The target was a bacterial phosphoserine phosphatase.

Target sequence: MAGLDEAVLKQVYDERIRLTEGAEKLIETVHQAGWKVGLVSGGFTYFTSLLQKRLGLDFVAANTLEIVDGKLTGRVIGRIVDAQVKKALLIQKSKDWNIDLAASVALGDGANDLPMLETAGLGIAFHAKPKVRELAPYALSHGGLDRALYLLSCLEVEA

Starting minibinder: MEYNPNMTPEERRKVFLKLLKEKLPGKKDLTDEDIVELLAFIFKDKKEAEKYFEKLKKNLNGKKFPPGPGDILLDFEEEENQ

Here is the predicted structure of the unmutated complex.
Amino acid sequence: MAGLDEAVLKQVYDERIRLTEGAEKLIETVHQAGWKVGLVSGGFTYFTSLLQKRLGLDFVAANTLEIVDGKLTGRVIGRIVDAQVKKALLIQKSKDWNIDLAASVALGDGANDLPMLETAGLGIAFHAKPKVRELAPYALSHGGLDRALYLLSCLEVEA
Amino acid sequence: MEYNPNMTPEERRKVFLKLLKEKLPGKKDLTDEDIVELLAFIFKDKKEAEKYFEKLKKNLNGKKFPPGPGDILLDFEEEENQ
């Protein structure tokens, strides 16, 4: 990575970064309902900033690749987004957005998401490996991210 | 606590989350049947819950739920591997 032209990152984005099925539908639907949507990632801010523009995300956090004179240095700078940082960001953004943490929602697929998933009011392991799925509060293992809307739509029911 | 029409969206969400934890504690692979059973508890009528769920499935194309405010954090690191 060190010494590569930063233009390589655009090629990686175009060729390798794909949206999870149902992500656009989920985000659009909850935005129409007045929700805030954030993305926390162990990936890189170059990619999450492009996704933020594409999807209208209210917040993104990821690791930052250092670029000097148009070239990657091979270093990651700034705050490293690990499991505890993801948890801390969930808590902080609920406060920033004036949302009760007990009413917050988190979805993730990795073991490094577990602290965040356990802290959210509703934590869901999405298409996670069995070990992560077993440890998470809830899981959705089939279909796209938009299947979470079925579960969330129960809040609109009037008895 | 039961749902009622005077609840704010945030209050309804808290009641829903409490009900979910009471009825489906630690359910690891939530299915459509699980959701219907939760709705059946809310409607106090499984037949009505099934009808609502089928309408929801047909109209899920961005339809309103839950009304704000709320928040959600996502991790997209596994976007194409599922």

All structures and binding outcomes described here were predicted by computation, and none was measured in an assay.

The first mutant was L39->H, in the binder's second helix, where the leucine rested against the target's C154. Computed binding stayed about level, and the starting sequence remained the working design. Histidine reached the same cysteine, suggesting that this contact did not require an aliphatic side chain.

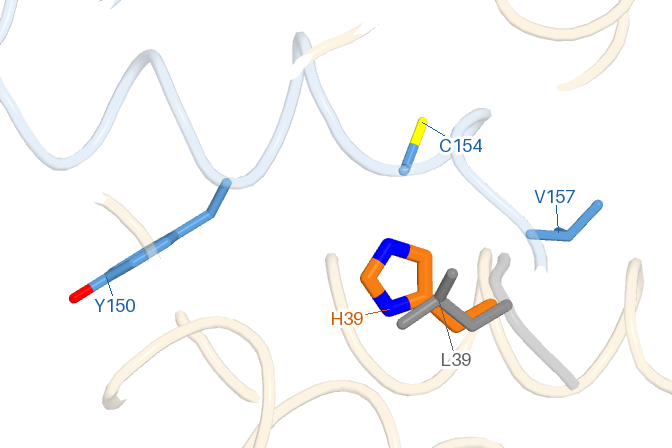
L39->H beside target Y150, C154 and V157, with the old side chain in gray, the new one in orange and target residues in blue. In every panel, a dashed line is a polar contact in that particular model; only those that persist from model to model count as bonds in the text.

In the third helix, L56->I altered a leucine lying against target Y150 and S153. Computed binding went up, and this became the working design. Isoleucine touched the same residues, so the contacts did not explain the gain, although its branching may have fitted the surface better.

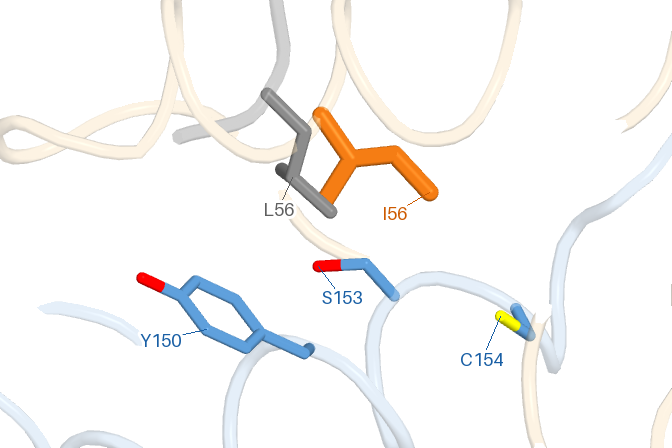
L56->I with target Y150, S153 and C154.

F65->N/D75->E changed a loop and the binder's strand together. F65 had nestled among target T29, V30, A33, L149, L152 and S153, while D75 formed a salt bridge with target K86, close to D113. The pair was predicted to diminish binding sharply and was dropped. Asparagine made no lasting contact; glutamate kept the salt bridge but lay near the target's acidic D109 as well as D113. Lost aromatic packing was a plausible cause, though charge repulsion could have contributed.

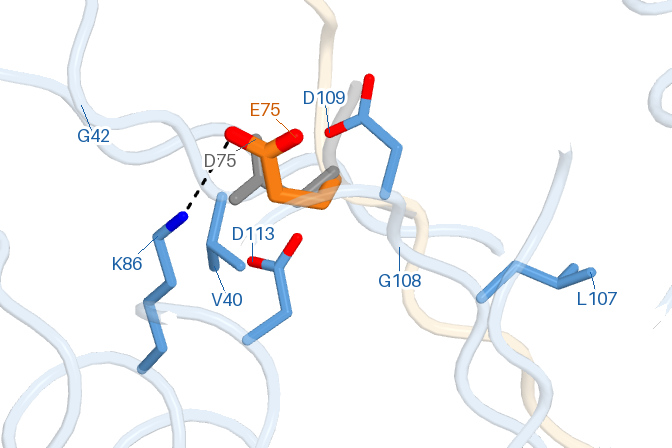
D75->E among target V40, K86, L107, D109 and D113.

Next came L17->F/D71->Q. L17, in the first helix, had touched target A103, L122 and L155; D71, on the strand, had hydrogen-bonded to target S94 beside W97 and I99. The combination was predicted to boost binding, and both changes were kept. Phenylalanine exchanged L155 for target V105, G121 and L152, while glutamine hydrogen-bonded to the target backbone at L90 and S94. Fuller hydrophobic packing or removal of a charge from nonpolar surroundings might have helped, but neither change could be credited alone.

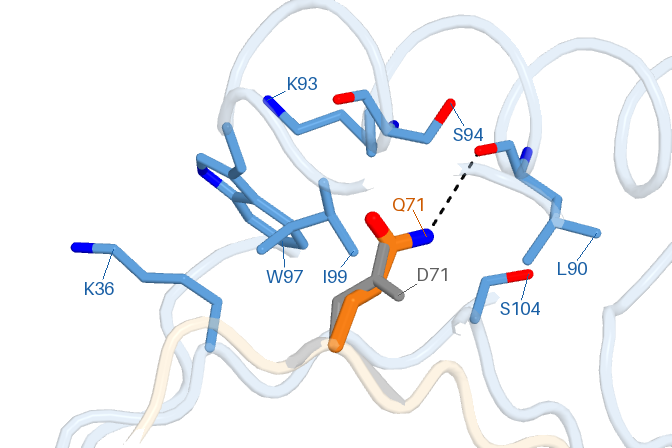
D71->Q amid target L90, K93, S94, W97 and I99.

L60->V shortened a third-helix side chain that leaned on target L149 and Y150. The change was expected to help and joined the working design. Valine retained both partners, while binder N61 gained a hydrogen bond to target K25 and binder Y52 met target E158. The smaller residue may have let the helix settle more favorably.

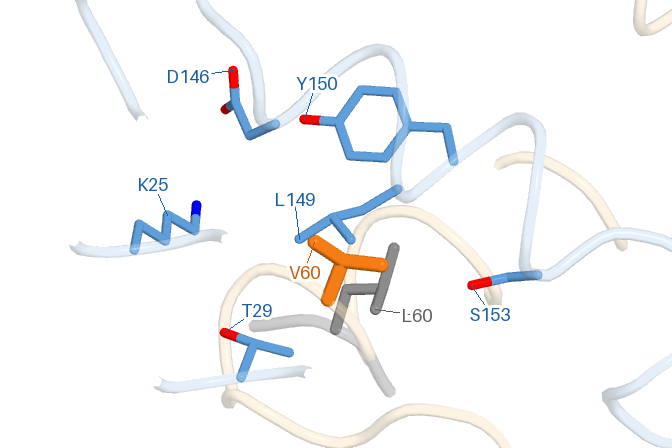
L60->V near target K25, T29, L149 and Y150.

Q71->A removed the glutamine side chain that bonded to the backbone of target L90 and S94. Computed binding was essentially unchanged, and the working design kept glutamine. Alanine lost those bonds but still touched target W97 and I99 and paired with V105 through its backbone. The glutamine's bonds thus seemed dispensable, pointing to F17 or the loss of aspartate as the source of the earlier gain.

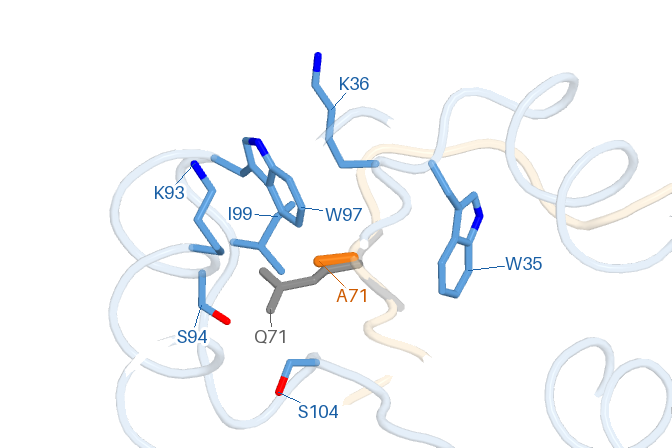
Q71->A with target K93, S94, W97 and I99.

G70->L added a side chain just before the binder's strand, where glycine shared a backbone hydrogen bond with target K36. Computed binding went down steeply, so glycine stayed. Leucine only grazed target K36, I99, S104 and V105, the backbone bond disappeared, and binder L73 lost touch with target W97. The added bulk probably disturbed the strand's approach.

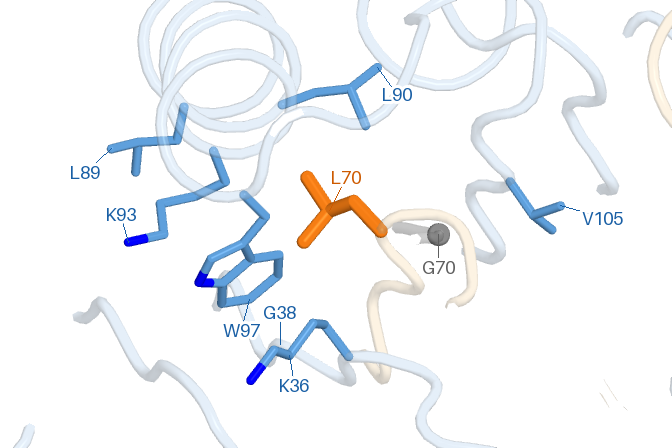
G70->L, with the old binder superimposed on the new pose, near target K36, G38, W97 and V105.

One residue earlier, P69->K replaced a loop proline that sat against target I99. This was predicted to boost binding and was carried forward. Lysine preserved that contact and added a hydrogen bond to the backbone of target N98; farther away, binder Y52 bonded to the backbone of target S153. The new bonds, or a less constrained loop, could have accounted for the gain.

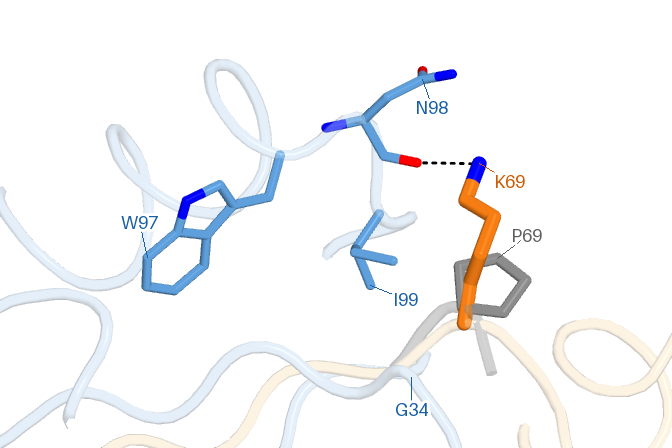
P69->K alongside target G34, W97, N98 and I99.

G70->I put a beta-branched residue in place of the glycine paired with target K36. It was expected to hurt binding badly and was discarded. Isoleucine kept the backbone bond and touched target W35, A103 and V105, but binder R13 came away from W35, and binder F17 from target L152. A broken backbone bond therefore could not explain both substitutions here. More likely, the site needed glycine's small size or conformational freedom.

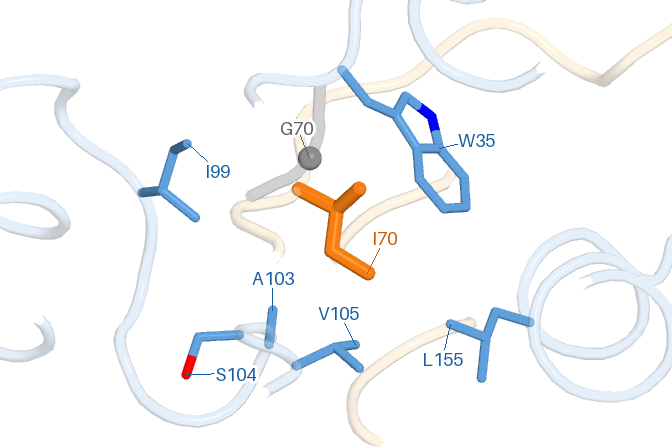
G70->I among target W35, I99, A103, S104 and V105.

On the strand, L73->F enlarged a residue tucked against target G38, L90, W97 and M116. Predicted binding held steady, and leucine was retained. The ring kept those neighbors and also reached target V40, F59, L89 and K93. The pocket apparently had room for it, but the extra contacts brought no evident benefit.

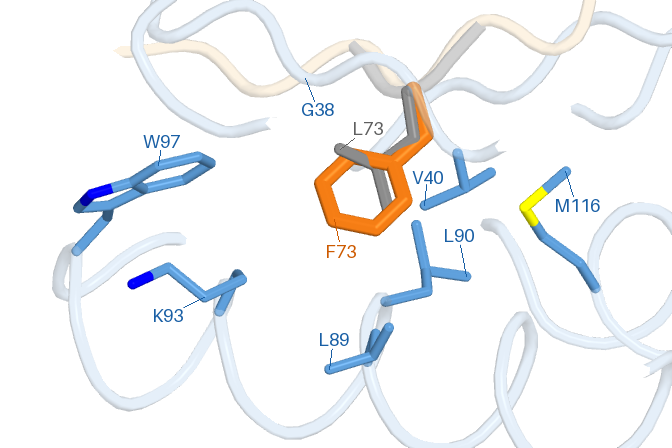
L73->F surrounded by target G38, V40, L89, L90, K93, W97 and M116.

F16->D placed an acid in the first helix, where the ring had covered target L151, C154 and L155. Computed binding went down by a large margin, and the change was rejected. Aspartate reached only L155, which in turn lost its contacts with binder Y3 and R12. The likely cost lay in stripping a hydrophobic patch of its partner and setting a charge beside it.

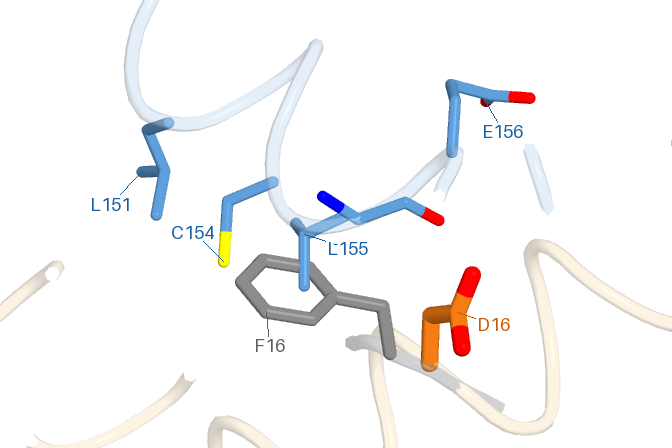
F16->D facing target L151, C154, L155 and E156.

I72->Y changed a strand residue enclosed by target L26, W35, V37, V105 and L107. It was predicted to diminish binding greatly, and the working design kept isoleucine. Tyrosine maintained those contacts and the backbone pairing and added target L152, yet binder I42, K63 and L73 lost packing elsewhere. A larger ring with a polar hydroxyl may have strained this hydrophobic pocket.

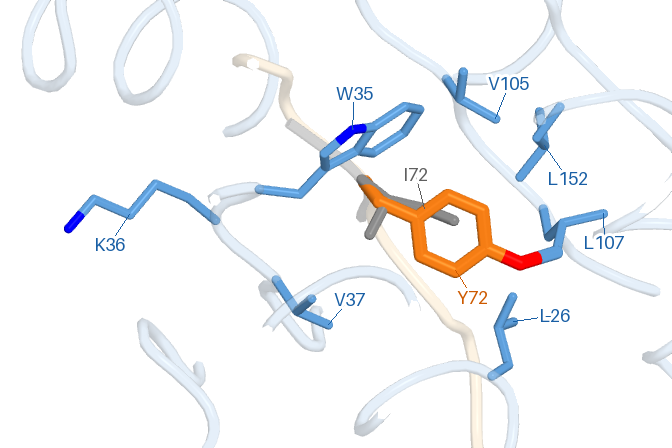
I72->Y with target L26, W35, V37, V105, L107 and L152.

K27->E reversed a charge in the loop after the first helix, where lysine merely brushed target P137. The change was expected to hurt and was not adopted. Glutamate lay against target E134 and made backbone hydrogen bonds with A136 and P137, while binder Y52 and V60 lost hydrogen bonds to the target. Those losses, or an acid placed near E134, may have outweighed the new pairing.

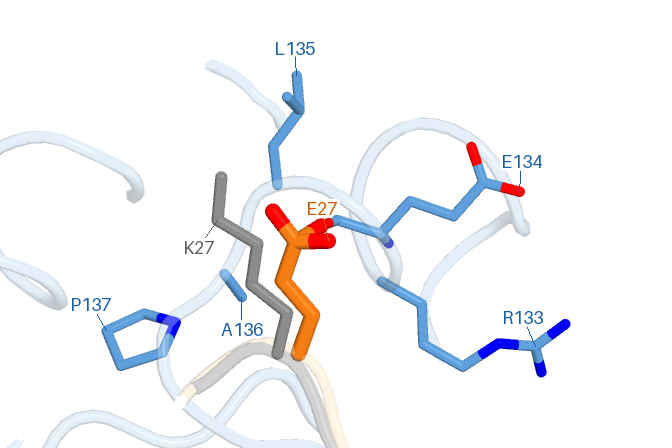
K27->E next to target R133, E134, A136 and P137.

L39->G removed the second-helix side chain that touched target C154. Computed binding went down, so leucine remained. Glycine had no persistent contact with the target, and binder Y52 and K55 lost contacts with the target's tail. Since histidine had been tolerated, the position probably needed enough side chain to reach C154, and glycine may also have loosened the helix.

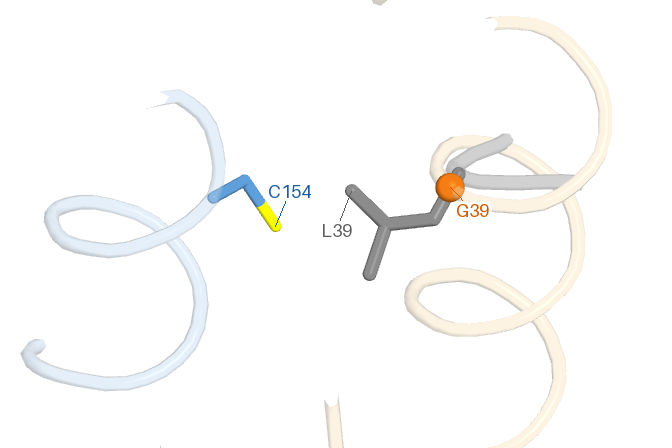
L39->G opposite target C154.

F17->I replaced the first-helix ring that spanned target A103, V105, G121, L122 and L152. This was predicted to diminish binding and was set aside. Of those partners, isoleucine kept only G121 and L122. The ring's reach therefore seemed useful, although this comparison did not isolate its advantage over the original leucine.

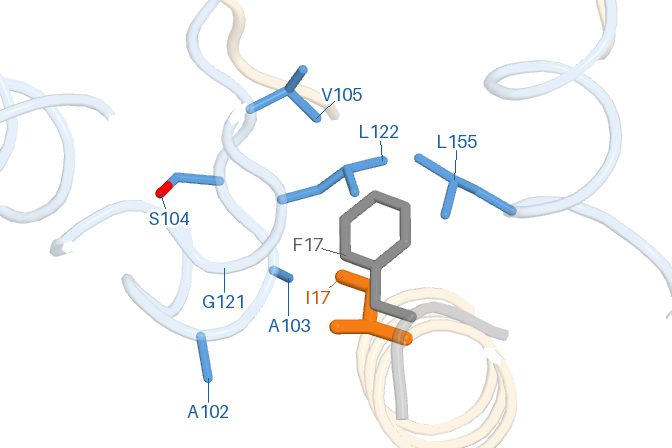
F17->I near target A103, V105, G121 and L122.

The best design carried L17->F/L56->I/L60->V/P69->K/D71->Q. Its computed binding was far better than that of the start, and its interface was modelled with confidence.

Final sequence: MEYNPNMTPEERRKVFFKLLKEKLPGKKDLTDEDIVELLAFIFKDKKEAEKYFEKIKKNVNGKKFPPGKGQILLDFEEEENQ

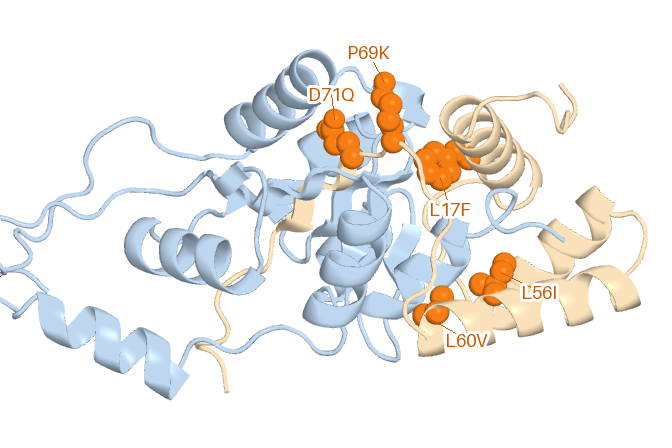
The final complex, with the target in pale blue, the binder in pale orange and side chains that differ from the start as orange spheres.

Overall, the predictions favored a binder whose residues 70 to 75 paired through their backbone with target K36, G38 and V40 on one side and V105 and L107 on the other. This segment did best with glycine at 70 and isoleucine at 72, whereas 71 accepted glutamine or alanine and 73 leucine or phenylalanine. Just ahead of it, lysine was preferred to proline at 69.

Around the strand, the predictions favored hydrophobic cover: binder F16 over target L151, C154 and L155, binder F17 reaching target V105 and L152, and probably binder F65, which was never changed alone. Beta-branched residues at binder positions 56 and 60 suited the surface around target Y150, and binder position 39 needed a side chain able to reach target C154. The changes to avoid were bulk at 70, tyrosine at 72, acids at 16 or 27, isoleucine at 17 and glycine at 39. Extra local contacts were no guarantee of better predicted binding, particularly when packing was lost elsewhere.